Designing a nanobody against a Clostridiaceae tetraphosphatase

This site on the asymmetrical bis(5'-nucleosyl)-tetraphosphatase from Clostridiaceae mixes oily and charged chemistry. Leucines lie among glutamates and basic residues on a helix, beside loops and strands. A binder must cover the nonpolar patches while compensating polar groups for the water it displaces.

Target: MGIQFGQEREKSYGAVIINEKKEFLLIRHKNGGHWDFPKGHKEAGESSKETALREVLEETGLTVRLIEGFKEKSRYSPKPGVEKTVTFYLGFSMGEVQIQEEEILDFEYLTYDEAKARITFKESKSIIASAKQFIDTYLQSNED

Starting nanobody: EVQLVESGGGLVQAGGSLRLSCVASGIEDNILVWAWYRQPPGNERDWVATIVGNAKRSADSVKGRFTVSRDNAKNTLYLQMNSLEPEDTATYYCWDNNGPIWGQGTLVTVSS

Both chains are numbered sequentially, without an antibody numbering scheme. Nothing here is measured: the structures are predictions, and every outcome is inferred from them. All mutations are in the binder, and each variant is compared with its parent, the best design so far.

Variant 1. What happens on changing tryptophan 95 to tyrosine in CDR3? Result: Predicted affinity is lower. The tryptophan lies against the target's Thr63, Arg65 and Met94, whereas tyrosine finds no lasting partner. The binder shifts, gaining contact with the target's Glu50 but losing framework contacts with Met94 and Thr63. The larger ring probably helps seat it on the strands.

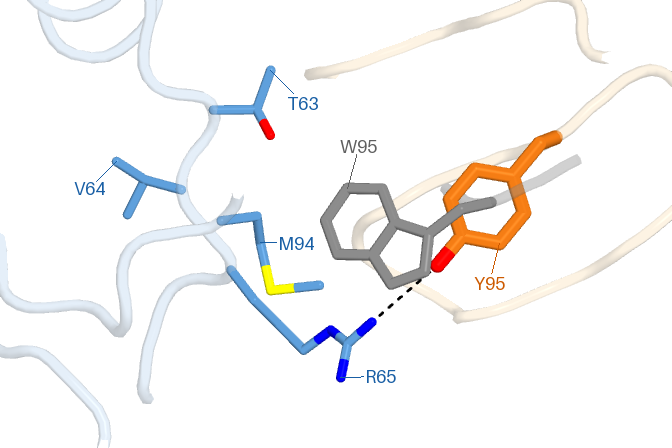
Tryptophan 95 to tyrosine near target Thr63, Arg65 and Met94, with the old side chain gray, the new one orange and target residues blue. Here and below, any dashes link polar atoms that lie close in one sampled model; the discussion ignores those that don't recur across predictions.

Variant 2. How does the binder fare with arginine 57 to lysine in CDR2 and glycine 99 to arginine in CDR3? Result: It is a poorer predicted binder. Lysine stays against the target's Leu57 and Gly61 but drops arginine's hydrogen bond to the Glu58 backbone. Position 99 loses its backbone bond to target Arg65, and binder Trp95 leaves Thr63 and Arg65. Either mutation could be responsible.

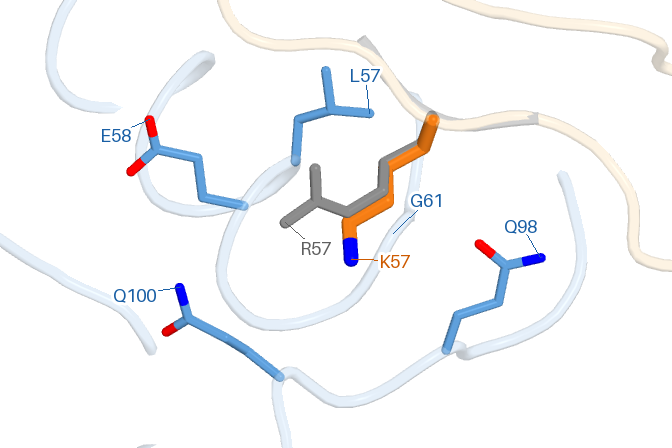
Arginine 57 to lysine near target Leu57, Glu58 and Gly61.

Variant 3. What comes of asparagine 30 to proline, asparagine 54 to serine and asparagine 97 to glutamine, one in each CDR? Result: Predicted affinity is higher, and this becomes the parent. Ser54 hydrogen-bonds to the target's Glu43, where asparagine had no regular partner, and binder Leu32 gains contact with target Glu50. Position 30 still has no stable contact, and 97 still only grazes target Arg65. The new bond is a plausible cause, though no mutation is tested alone.

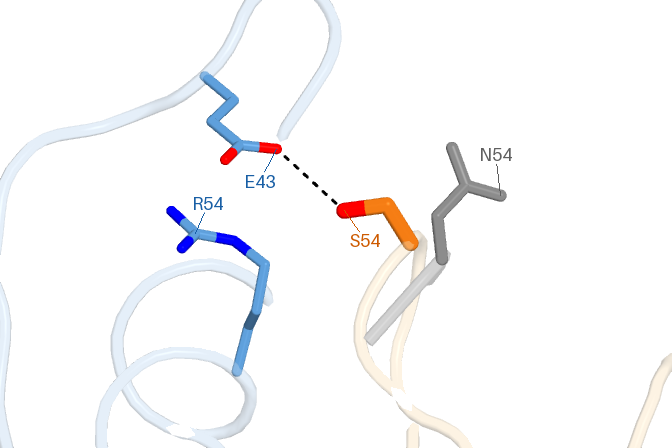
Asparagine 54 to serine near target Glu43 and Arg54.

Variant 4. What does glycine 53 to serine do in CDR2? Result: It is predicted to stabilize the complex and is carried forward. Glycine merely brushes the target's Glu50, while serine hydrogen-bonds to Glu46 and rests against both Glu46 and Arg54. A small hydroxyl seems well suited to reaching this carboxylate without crowding the helix.

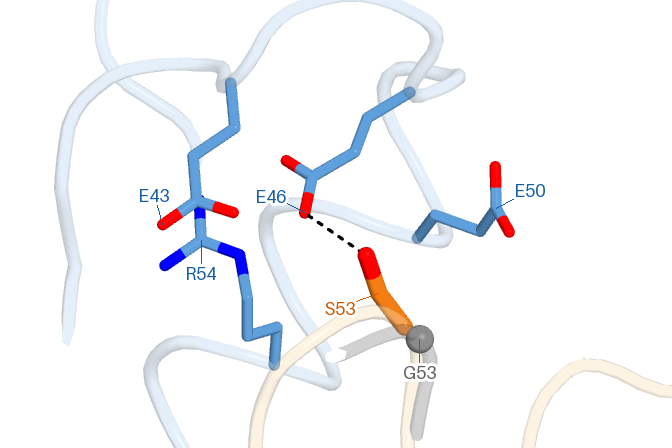
Glycine 53 to serine among target Glu43, Glu46, Glu50 and Arg54.

Variant 5. What follows from threonine 50 to alanine in CDR2? Result: Predicted affinity is much lower. Threonine touches the target's Leu57 and Thr63 and hydrogen-bonds to the latter, but alanine keeps only Leu57. Binder Val33 and Tyr37 pick up Thr63, apparently without making up for the lost hydroxyl and methyl groups.

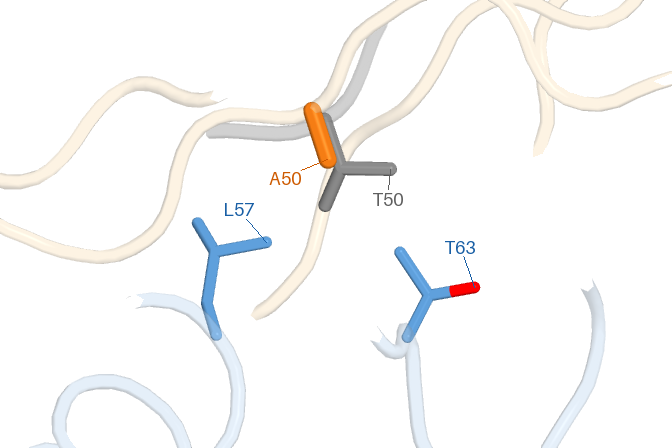
Threonine 50 to alanine beside target Leu57 and Thr63.

Variant 6. What about serine 54 to threonine with arginine 57 to tyrosine, both in CDR2? Result: The pair is predicted to be strongly deleterious. No reliable binding arrangement emerges, so new contacts cannot be described. In the parent, Ser54 bonds to the target's Glu43, and Arg57 to backbone atoms of target Leu57, Glu58 and Gln98. A rigid ring may be unable to reproduce that network, but the threonine could also contribute.

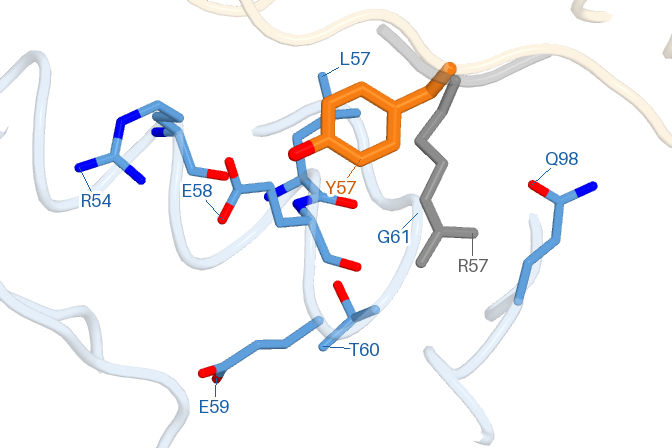
Arginine 57 to tyrosine, laid onto the parent's pose, near target Leu57, Glu58, Gly61 and Gln98.

Variant 7. What is the effect of leucine 32 to phenylalanine in CDR1, with lysine 56 to glutamine and serine 58 to asparagine in CDR2? Result: Together they are predicted to destabilize the complex. Phenylalanine meets the same target residues as leucine, Lys49, Glu50 and Leu53, and position 56 remains peripheral. Asn58 gives up serine's backbone hydrogen bond to target Gln98. That loss may matter, although its share cannot be separated.

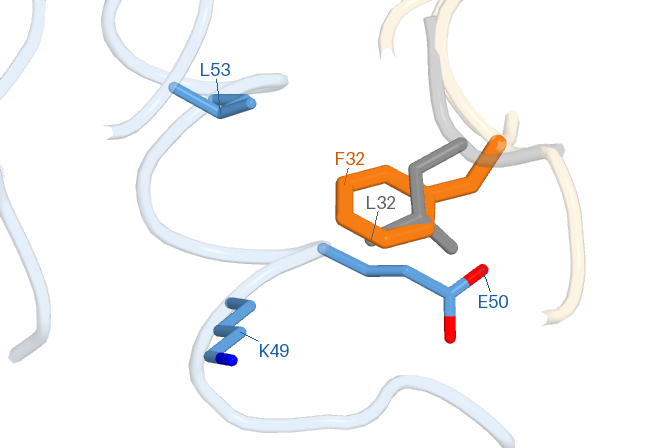
Leucine 32 to phenylalanine beside target Lys49, Glu50 and Leu53.

Variant 8. Where do serine 53 to glutamate, arginine 57 to serine and glutamine 97 to aspartate lead? Result: This is a far poorer predicted binder, with no dependable docked structure. Glutamate would put negative charge where serine bonds to the target's Glu46, and serine at 57 is probably too short for arginine's backbone partners. Position 97 has little contact to lose. These remain inferences from the parent.

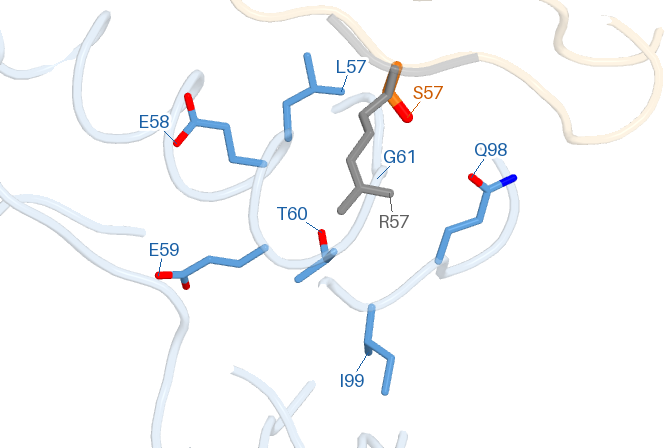
Arginine 57 to serine near target Leu57, Glu58, Gly61 and Gln98.

Variant 9. What happens with threonine 50 to arginine and lysine 56 to arginine in CDR2, plus asparagine 98 to aspartate in CDR3? Result: Predicted affinity falls sharply. Arg50 still touches the target's Leu57 and Thr63, but trades the Thr63 hydrogen bond for one to the Gly61 backbone. Binder Arg56 and Asp98 only skim the surface, and Trp95 loses target Thr63. As with alanine, removing the hydroxyl at 50 may be costly, though here the cause is not isolated.

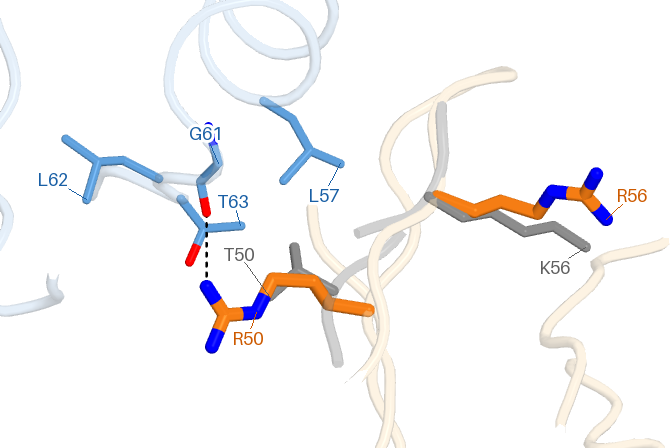
Threonine 50 to arginine and lysine 56 to arginine near target Leu57, Gly61 and Thr63.

Variant 10. How do valine 33 to leucine in CDR1, arginine 57 to asparagine and tryptophan 95 to isoleucine perform together? Result: They are predicted to destabilize the complex greatly. Position 33 moves from the target's Leu53 to Thr63. Asn57 bonds to the target's Gly61 backbone in place of arginine's wider network, and Ile95 loses tryptophan's hold on Thr63 and Met94. Shortening the side chains at 57 and 95 may both hurt.

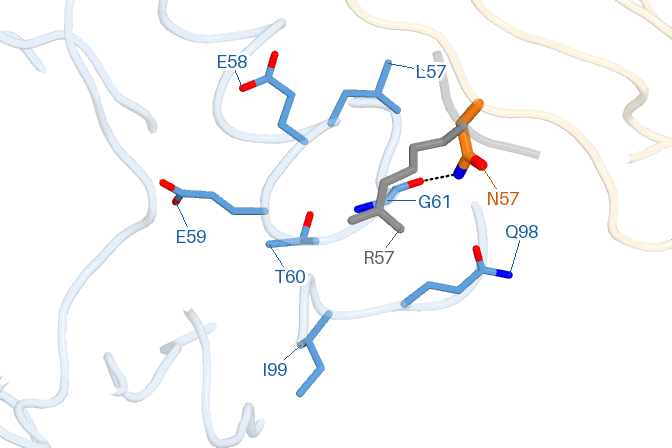
Arginine 57 to asparagine near target Leu57, Glu58, Gly61 and Gln98.

Variant 11. What comes of serine 54 to glycine with glycine 99 to aspartate? Result: The combination is a much poorer predicted binder. Glycine has no hydroxyl for the target's Glu43, and position 99 loses its faint contact with target Arg65. Binder Tyr37 also leaves target Met94. The outcome fits a useful role for Ser54, but the aspartate may share the blame.

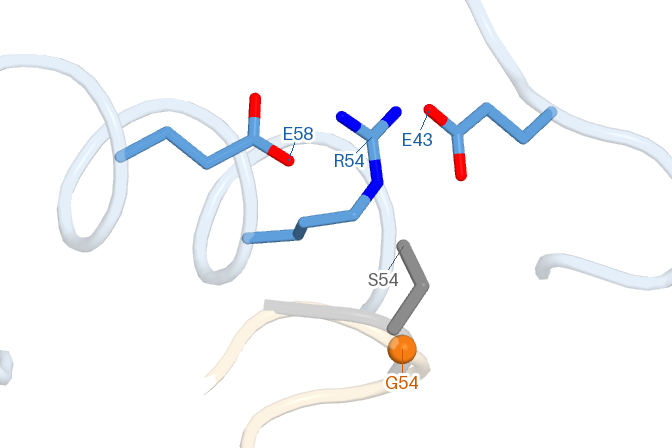
Serine 54 to glycine near target Glu43, Arg54 and Glu58.

Variant 12. What do asparagine 98 to glutamine and glycine 99 to leucine do in CDR3? Result: They are predicted to be beneficial and join the parent. Where asparagine had no consistent contact, the binder's Gln98 hydrogen-bonds to the backbone of target Val64 and Leu66 and lies along Arg65. Leu99 has no settled partner. Binder Gln97 now engages target Thr63 and Met94, Val33 switches from target Leu53 to Thr63, and Tyr37 and Thr50 lose Met94 and Leu57, respectively. Glutamine's extra reach may explain the gain, though leucine could help shape the loop.

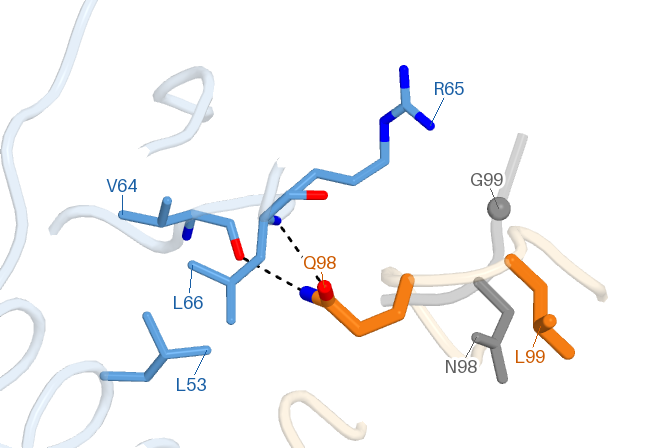
Asparagine 98 to glutamine and glycine 99 to leucine near target Val64, Arg65 and Leu66.

Variant 13. What is the effect of valine 52 to tryptophan in CDR2? Result: Predicted affinity is far lower, and the model cannot place the binder with confidence. Valine nestles against the target's Leu53, Arg54 and Leu57. The much larger indole probably does not fit between the loop and the helix.

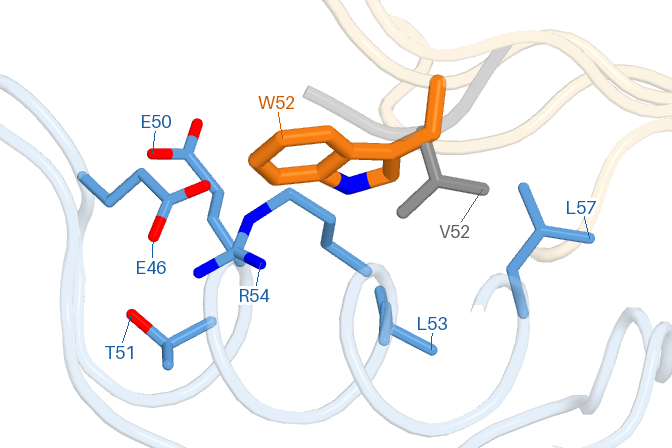
Valine 52 to tryptophan beside target Leu53, Arg54 and Leu57.

Variant 14. How does serine 53 to arginine fare? Result: It is predicted to be deleterious. Arginine replaces the hydrogen bond to the target's Glu46 with bonds to the Ala44 and Gly45 backbone and a salt bridge to Glu50. Elsewhere some contacts return, but binder Leu32 loses target Lys49, Trp95 loses Met94, and Gln97 loses its Thr63 bond. Accommodating the long side chain may cost more than the salt bridge provides.

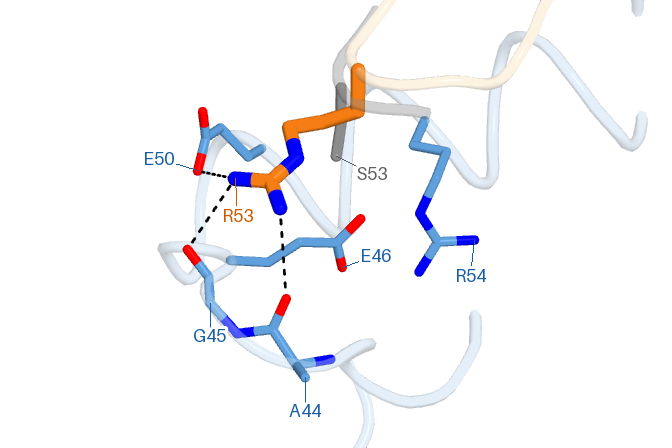
Serine 53 to arginine near target Ala44, Gly45, Glu46 and Glu50.

Variant 15. What follows from lysine 56 to threonine with arginine 57 to lysine? Result: The pair is predicted to be neutral, and the parent is kept. Position 56 stays marginal. Lys57 retains contact with the target's Leu57 and a hydrogen bond to its Gln98, while bonding to the backbone of Gly61 instead of Leu57 and Glu58. Lysine thus seems an adequate substitute here, hinting that Arg99 contributes to the decline in variant 2, although the parents differ.

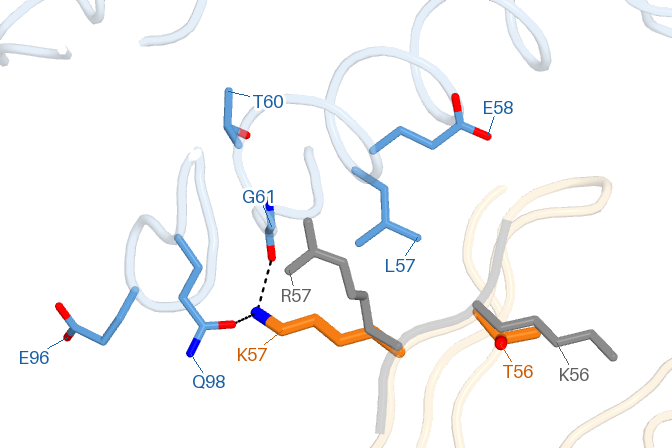
Arginine 57 to lysine and lysine 56 to threonine near target Leu57, Glu58, Gly61 and Gln98.

The best design overall is variant 12, a far better predicted binder than the start, with a confidently modelled interface. It carries Pro30, Ser53, Ser54, Gln97, Gln98 and Leu99.

Final nanobody: EVQLVESGGGLVQAGGSLRLSCVASGIEDPILVWAWYRQPPGNERDWVATIVSSAKRSADSVKGRFTVSRDNAKNTLYLQMNSLEPEDTATYYCWDQQLPIWGQGTLVTVSS

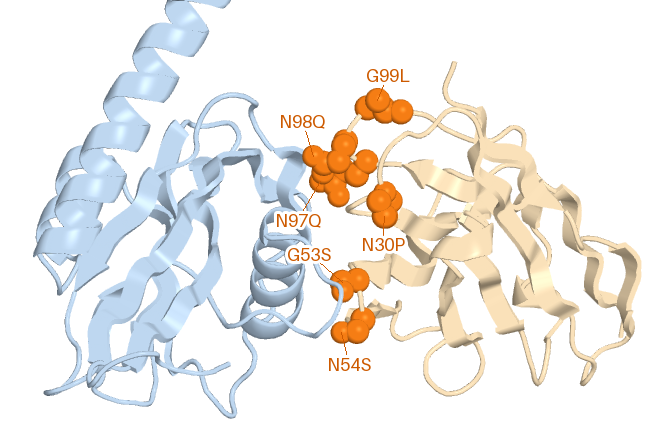
The final complex, with the target pale blue, the binder pale orange and side chains that differ from the start as orange spheres.

What does this target want from a binder? Along the helix, the predictions favor compact nonpolar side chains, with binder Leu32 and Val52 around target Leu53. They favor small hydroxyls at binder positions 53 and 54, facing target Glu46 and Glu43, with the clearest evidence for Ser53. At binder position 57, they favor a long basic side chain that can donate hydrogen bonds to the backbone at the helix end.

On the strands, the favored arrangement puts binder Trp95 against target Met94, binder Gln97 at target Thr63, and binder Gln98 along the backbone of target Val64 and Leu66. Binder Thr50 is worth keeping, since both replacements fare badly in earlier parents, although it is not among the final model's main contacts.

The predictions argue against great bulk at binder position 52, a long charged residue at 53 and a smaller side chain at 95. Short or aromatic residues at 57 also look unfavorable, though they appear only alongside other mutations.